# Shaping a Minibinder for a RimJ/RimL Acetyltransferase

The starting design was a helical minibinder of 66 residues, lying with its first helix against a RimJ/RimL family protein N-acetyltransferase from *Actinomadura madurae*.

Target sequence: MPNKYSVTLTPVTEDDYELLSQWTSSDTWVYASGIQGHTSAADLKAFLARVDDKFLIVCTPDGQPLGMVSWKPTDTPGNYVVGTMIGDAGMWGAGFGLEATILLVGMLFDSKNAHRVEFTCGTFNRRAVENFCAGMITVEGVLRDRYFVDGAYHDALIGSVLRDEYYALRRPSEIVPAADKDAARRLVADFLEKNPIVPRDVPAAAPTATEGQRA

Starting binder: MTAAEQVSDLLYIRIKIAVRKEGKQGSDADQIAEIVLEQNPDLGGGLREAIREVAEEALAEWRAEQ

In silico complex, binder last:
């Protein structure tokens, strides 16, 4: 087979809310978020419509839903908090969470003009800790007793990626080639030099109706 | 097909992360390619040379910045 893409991010559709309800009501959600909920699909849909958080579904290349990602802005412009959850516990070891996170981070920097993307993970979640330590994220601290899981309090890691750090890792890639952009800029510069932008004329007197203006 | 064309954007980021981590340890592009393949077993060995070439260029860039 040609190169296999690991995951894609797709919009949440009406058909997805039942699956999301199952995930958020499961131990999978507790491991991902440290929060357990028991929410019907209808109540979950209503809740997601009220919050500032945005969501995308994590899918295999053939469209199988695997989990979801979320982001929301903070009070500081260009700052976002993100989350990733893989819903099927059997898929946790395959690296889909890291790939979904990389896609989400890329979307935020490339399309939302992000400056800082912030992550947290519970220290009870081995896969999330592995991803935190993989080298993209700068670990900034430990949040003491941040989560309550299995009758005990657990610390969380907090970390971030800055814009310049992301672009140091990102493939140098331009949908519009640099040479084409440069050529287009030269054409505009040459045109404007030969065809200066001229302010609209002020009429010598209030003109009558615009008769004769048509070609 | 060039190494850049064979390596997806996601794989490229994984290679750059590996370069940053392994460059500190003195690893070369061959060692980095092996680590990337071990971490991504679904890729198979057909991409090894493409990964190595990307890693070699990325290592050179990383070292120039140090």
């Amino acid at each position: 087979m040609p190169n296999k893409y690991s995951v894609t991010l797709t919009p949440v559709t009406e058909d997805d809310y039942e699956l999301l309800s199952q995930w958020t009501s499961s131990d999978t959600w507790v491991y991902a978020s440290g929060i357990q909920g028991h929410t019907s699909a209808a109540d979950l849909k209503a809740f997601l419509a009220r919050v500032d958080d945005k969501f995308l579904i994590v899918c295999t290349p053939d469209g199988q839903p695997l989990g979801m990602v979320s982001w929301k802005p903070t009070d500081t412009p260009g700052n976002y908090v993100v989350g990733t959850m893989i819903g099927d516990a059997g898929m946790w070891g395959a690296g889909f969470g890291l790939e979904a996170t990389i896609l989400l981070v890329g979307m935020l920097f490339d399309s939302k003009n992000a400056h800082r993307v912030e992550f947290t993970c519970g220290t009870f979640n081995r896969r999330a800790v592995e991803n935190f330590c993989a080298g993209m994220i700068t670990v900034e601290g430990v949040l003491r007793d941040r989560y309550f899981v299995d009758g005990a309090y657990h610390d969380a890691l907090i970390g971030s990626v800055l814009r310049d750090e992301y672009y140091a890792l990102r493939r140098p890639s331009e949908i519009v080639p640099a040479a084409d952009k440069d050529a287009a800029r030269r054409l505009v510069a040459d045109f404007l030099e030969k065809n200066p932008i001229v302010p609209r004329d002020v009429p010598a007197a209030a003109p009558t109706a615009t008769e004769g203006q048509r070609a | 097909m060039t190494a850049a064309e064979q390596v997806s954007d996601l794989l490229y980021i994984r290679i750059k992360i590996a370069v940053r981590k392994e460059g500190k340890q003195g690893s070369d592009a061959d060692q980095i390619a092996e680590i990337v393949l071990e971490q991504n077993p679904d890729l198979g060995g057909g991409l090894r040379e493409a990964i190595r070439e990307v890693a070699e260029e990325a290592l050179a860039e990383w070292r120039a910045e140090q």

The binder's N-terminal loop offered backbone hydrogen bonds from Ala4, Val7 and Ser8 to target Arg171, with which binder Asp9 also formed a salt bridge. Along the helix, Leu10, Ile13 and Ile17 covered a largely nonpolar target surface that included Ile102, Met136 and Leu169. Binder Arg14 paired with target Glu99.

All structures and outcomes described here were computed, and none was measured. Each design was compared with the current lead, the best design up to that point, and every substitution was in the binder.

## Design 1: positions 6, 8 and 12

Together, p.Gln6Lys, p.Ser8Glu and p.Tyr12Lys were expected to hurt binding severely. No reliable pose emerged. Gln6 had lacked a stable contact, but Ser8 had bonded to target Arg171, and Tyr12 had rested against target Arg170 and Arg171. Replacing an aromatic ring with a positive charge beside two arginines was plausibly unfavorable, although the substitutions could not be judged separately.

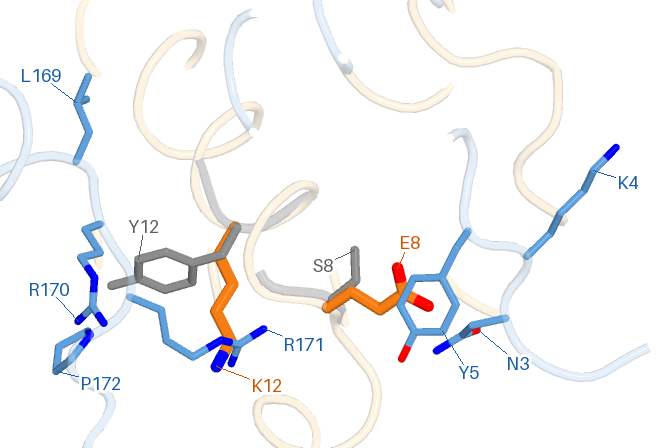
Substitutions p.Ser8Glu and p.Tyr12Lys are overlaid on the earlier pose near target Arg170 and Arg171, with old side chains gray, new ones orange and target residues blue. Dashes in these pictures mark polar contacts in a single prediction; the text follows the consensus of the predictions, so the two can differ.

## Design 2: positions 17 and 53

The pair p.Ile17Met and p.Glu53Gln was expected to help. Ile17 had packed against target Ala134, Gly135, Met136 and Leu169. Methionine kept all of these and added Leu98 and Ile102, probably because its longer, unbranched chain could reach further across the nonpolar patch. Binder Lys21 also settled against target Ala134, while position 53 had no stable contact in either form. This design became the current lead.

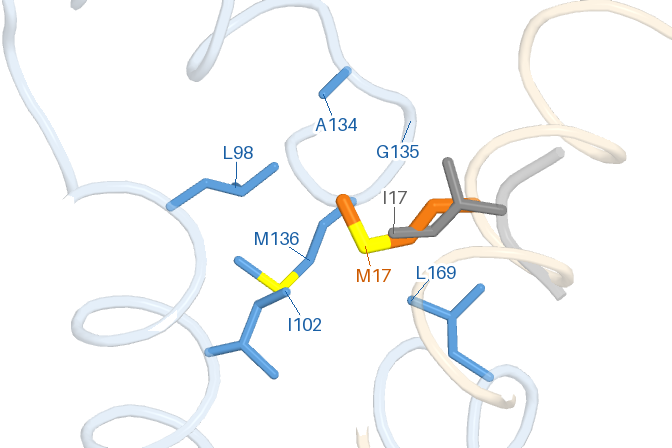
The p.Ile17Met site is shown with target Leu98, Ile102, Met136 and Leu169.

## Design 3: positions 17 and 35

Combining the reversal p.Met17Ile with p.Ile35Ala was expected to hurt. Isoleucine lost target Leu98, Ile102 and Ala134, and the binder shifted. Its Leu10 picked up target Leu98, but Arg14 lost its salt bridge to target Glu99, and Lys21 left target Ala134. The result supported a role for methionine's reach. However, Ala35, though it made no stable target contact, might have altered the binder's own packing.

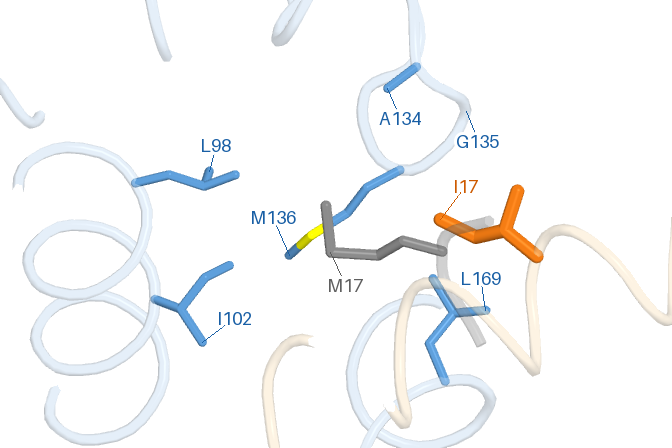
Target Leu98, Ile102, Met136 and Leu169 are drawn around p.Met17Ile.

## Design 4: positions 8 and 43

With p.Ser8Tyr and p.Leu43Met, the changes were expected to hurt badly. The binder could no longer be placed with confidence. Leu43 had only grazed target Asn3, so suspicion fell more naturally on position 8, where a bulky ring might have disturbed the backbone bond to target Arg171.

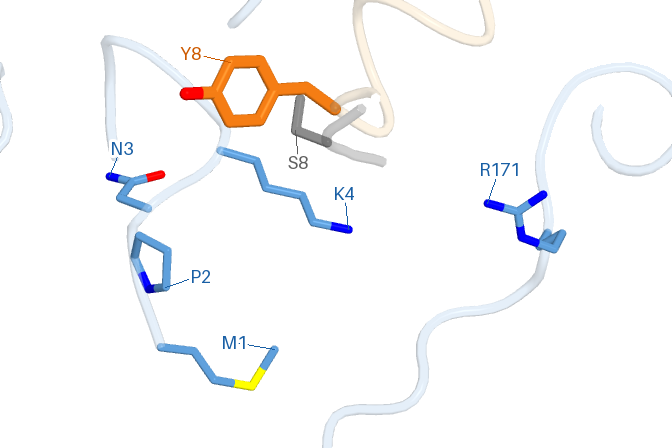
The p.Ser8Tyr site appears beside target Met1 to Lys4 and Arg171.

## Design 5: positions 20 and 21

Introducing p.Arg20Lys and p.Lys21Phe was expected to hurt considerably. Arg20 had hydrogen-bonded to the backbone of target Gly135, whereas lysine barely reached that residue. Phe21 only brushed target Cys133 and Ala134, replacing the packing of Lys21 on Ala134. Binder Arg14 also lost contact with target Ile102. Lysine preserves arginine's charge but lacks its length and broad hydrogen-bonding head, which may explain part of the loss.

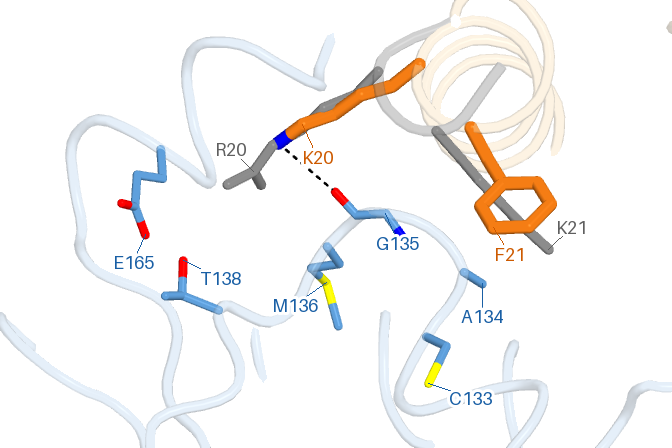
Substitutions p.Arg20Lys and p.Lys21Phe are shown with target Cys133 to Met136, Thr138 and Glu165.

## Design 6: positions 4, 9 and 42

The set p.Ala4Leu, p.Asp9Lys and p.Asp42Glu was expected to hurt greatly. It yielded no dependable pose. In the current lead, Ala4 and Asp9 both engaged target Arg171, and Asp42 packed on target Lys4. Reversing the charge at position 9 would replace attraction with repulsion, a likely contributor that this design did not isolate.

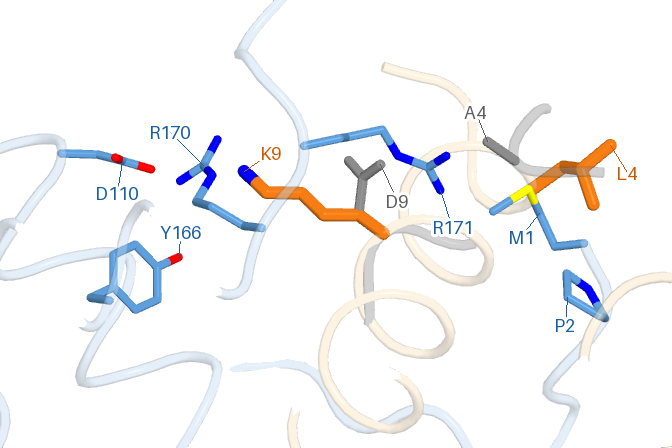
Substitutions p.Asp9Lys and p.Ala4Leu are laid onto the earlier pose near target Met1, Pro2, Arg170 and Arg171.

## Design 7: positions 7 and 20

A design carrying p.Val7Ala and p.Arg20Glu was also expected to hurt binding severely. Its placement was uncertain. Val7 had bonded through its backbone to target Arg171, and Arg20 to the backbone of target Gly135. Glutamate cannot ordinarily donate a hydrogen bond to a backbone carbonyl, and it might also have been repelled by target Glu165.

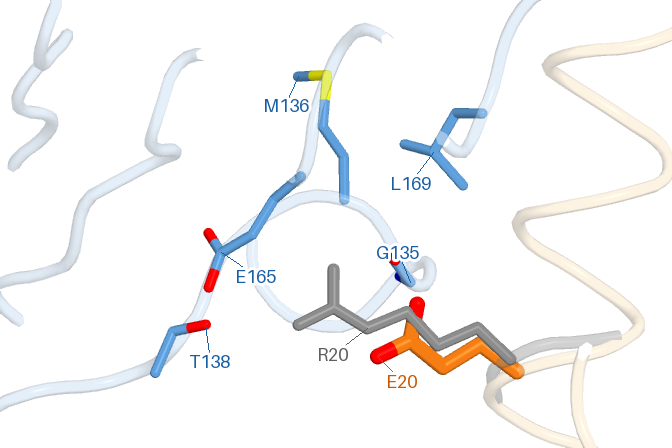
An overlay on the earlier pose shows p.Arg20Glu near target Gly135, Thr138 and Glu165.

## Design 8: positions 7, 9 and 17

Jointly, p.Val7Ile, p.Asp9Thr and p.Met17Leu were expected to hurt. Ile7 retained the backbone bond to target Arg171. Thr9 exchanged the salt bridge for a hydrogen bond and packed on target Ile102. Leu17, like isoleucine in design 3, reached only target Gly135, Met136 and Leu169.

The pose shifted again, costing binder Arg14 its salt bridge and Lys21 its packing. New contacts from binder Ala4, Leu10 and Tyr12 evidently did not compensate. The recurring pattern suggested that branched side chains fitted position 17 less well than methionine.

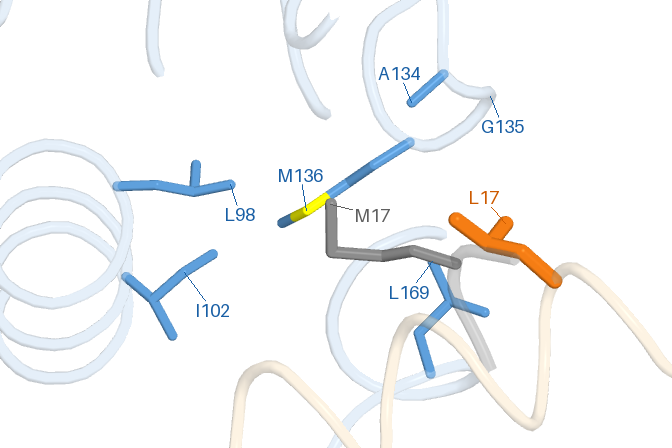
The p.Met17Leu site is drawn with target Leu98, Ile102, Met136 and Leu169.

## Design 9: positions 7, 9 and 18

The substitutions p.Val7Gly, p.Asp9Glu and p.Ala18Leu were expected to hurt. Glu9 preserved the salt bridge to target Arg171, and Leu18, like alanine, scarcely met target Ala134. The clearer change lay in the binder's loop, where Gly7 and Ala4 both lost their bonds to target Arg171, and Gln6 found target Val7 and Leu103. Glycine's flexibility may have let the loop rearrange.

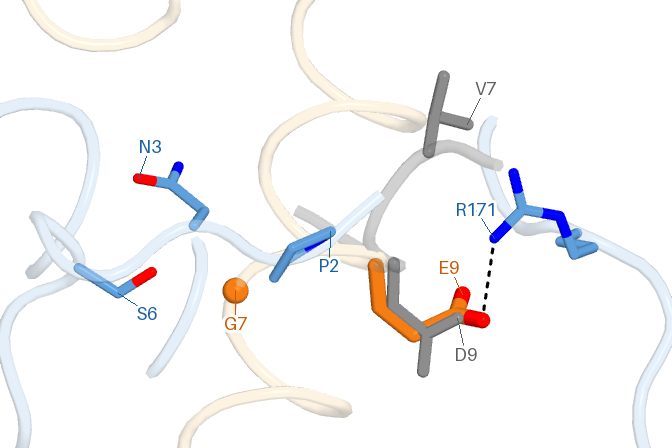
Substitutions p.Asp9Glu and p.Val7Gly are shown with target Asn3, Ser6 and Arg171.

## Design 10: positions 9, 18 and 43

Taken together, p.Asp9Asn, p.Ala18Thr and p.Leu43Phe were expected to hurt. Asparagine resembles aspartate in shape but is neutral, and the salt bridge to target Arg171 dwindled to a marginal contact. Thr18 had no stable partner, while Phe43 packed on target Asn3. That peripheral gain apparently could not offset the lost charge pair.

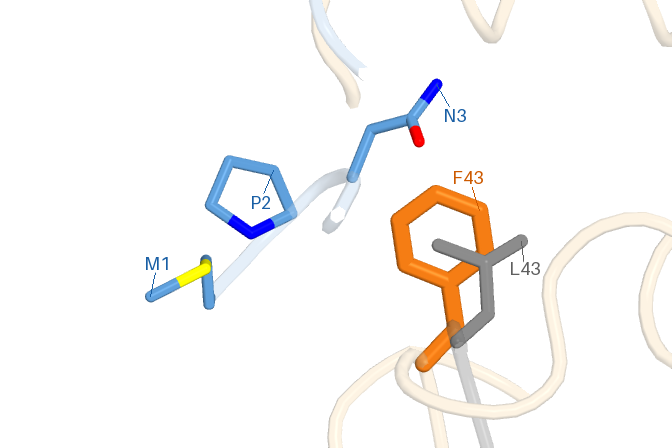
The p.Leu43Phe site is shown beside target Met1, Pro2 and Asn3.

## Design 11: positions 13 and 27

Pairing p.Ile13Phe with p.Ser27Pro was expected to help. The phenyl ring kept isoleucine's contacts with target Ile102, Leu169 and Arg170 and extended to Met136 and Tyr166. Binder Arg20 gained a salt bridge to target Glu165, and Lys21 bonded to the backbone of target Cys133, although Arg14 lost its hold on target Glu99 and Ile102.

Fuller nonpolar packing offered a plausible explanation, but Pro27, which had no stable target contact, might have contributed by stiffening its loop. This design became the current lead.

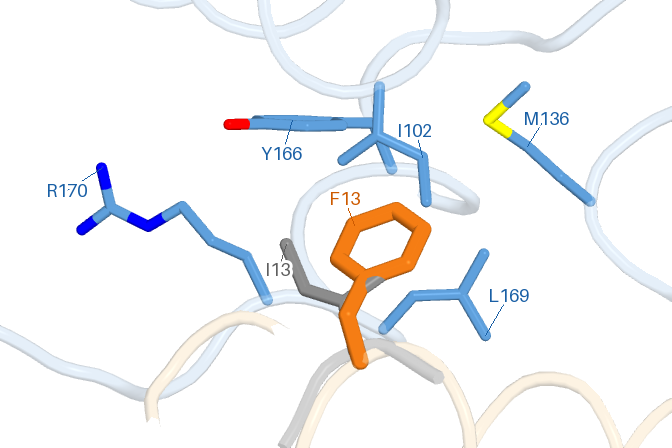
Target Ile102, Met136, Tyr166, Leu169 and Arg170 surround p.Ile13Phe.

## Design 12: positions 7 and 8

The neighboring substitutions p.Val7Ala and p.Ser8His were expected to hurt a great deal. No convincing pose remained. Both original residues had bonded to target Arg171, and Ser8 had also packed against target Met1 and Lys4. Histidine may have been too large for that space, though Ala7 had also appeared in design 7, which likewise lost its pose.

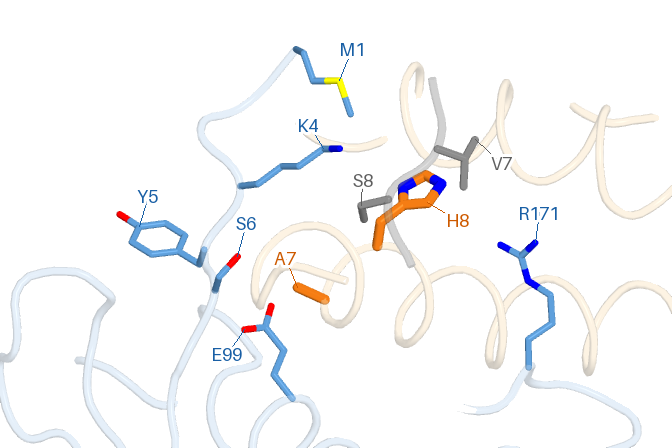
Substitutions p.Ser8His and p.Val7Ala are drawn with target Met1, Lys4, Tyr5 and Arg171.

## Design 13: positions 13 and 14

The combination of p.Phe13Leu and p.Arg14Lys was expected to make little difference. Leu13 kept target Ile102 and Arg170 but gave up Met136, Tyr166 and Leu169, and binder Lys21 lost its bond to target Cys133. Lys14, like the arginine it replaced, only skimmed target Glu99. The contacts did not explain why these losses cost so little, and the result cautioned against treating the ring as essential. The current lead was retained.

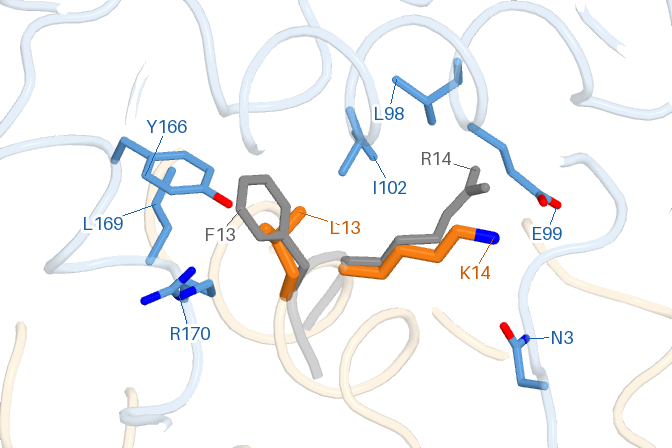
Substitutions p.Phe13Leu and p.Arg14Lys appear with target Glu99, Ile102, Tyr166, Leu169 and Arg170.

## Design 14: positions 8, 13 and 20

Bringing together p.Ser8Glu, p.Phe13Leu and p.Arg20Thr was expected to hurt severely. The pose became unreliable. Leu13 had been tolerated in design 13, which pointed toward the other two positions. Ser8 had fitted between target Met1, Lys4 and Arg171. Arg20 had bonded to the backbones of target Gly135 and Met136, engaged Thr138 and Glu165, and packed on Leu169. A short, neutral threonine was unlikely to span that network.

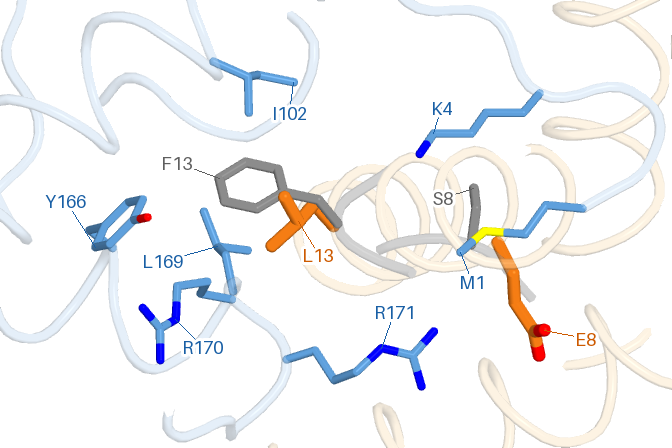
Substitutions p.Phe13Leu and p.Ser8Glu are superposed on the earlier pose near target Lys4, Ile102, Tyr166 and Arg171.

## Design 15: positions 18, 24 and 43

The trio p.Ala18Thr, p.Lys24Arg and p.Leu43Val was expected to help. Thr18 grazed target Ala134 as alanine had, and positions 24 and 43 lacked stable target contacts before and after. Binder Met17 gained target Ile102 while losing Leu98 and Ala134, and Lys21 lost its bond to target Cys133. These contacts offered no clear reason for the improvement. This design became the current lead.

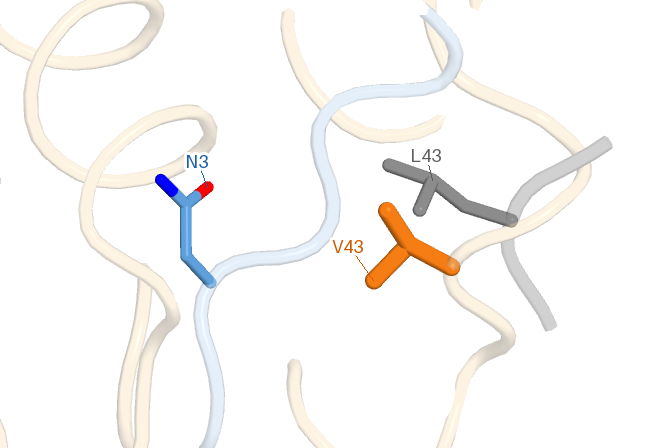
The p.Leu43Val site is shown with target Asn3.

## The resulting binder

Design 15 was the best overall, with a confidently predicted interface and far better expected binding than the starting design. It carried p.Ile13Phe, p.Ile17Met, p.Ala18Thr, p.Lys24Arg, p.Ser27Pro, p.Leu43Val and p.Glu53Gln.

Final binder: MTAAEQVSDLLYFRIKMTVRKEGRQGPDADQIAEIVLEQNPDVGGGLREAIRQVAEEALAEWRAEQ

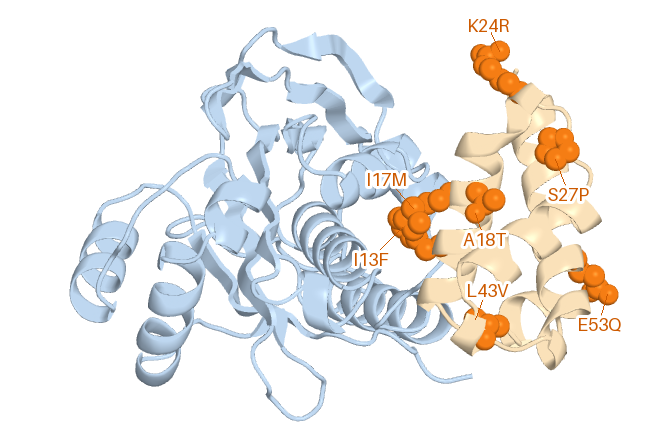
The final complex shows the target in pale blue and the binder in pale orange, with side chains that differ from the start as orange spheres.

## What the predictions favored

Because substitutions came in groups, the preferences at individual positions remained inferences. At one end of the interface, the predictions favored surrounding target Arg171 with backbone bonds from binder positions 4, 7 and 8, an acidic Asp9 and an aromatic Tyr12. Every design that enlarged Ser8, shortened Val7 or removed the negative charge at position 9 fared worse.

In the middle, they favored nonpolar side chains at binder positions 10, 13 and 17, facing the target surface around Ile102, Met136 and Leu169. Flexible methionine suited position 17 better than isoleucine or leucine. Phenylalanine made the broadest contacts at position 13, although leucine was tolerated alongside Lys14. The salt bridge from binder Arg14 to target Glu99 was present in the final design but appeared dispensable.

At the other end, the predictions favored binder Arg20, whose long, positive side chain reached target Glu165, Thr138 and the backbone of Gly135 and Met136, with binder Lys21 packed on target Ala134. Designs with lysine, glutamate or threonine at position 20 all fared far worse, making Arg20, like Ser8, a residue to avoid replacing.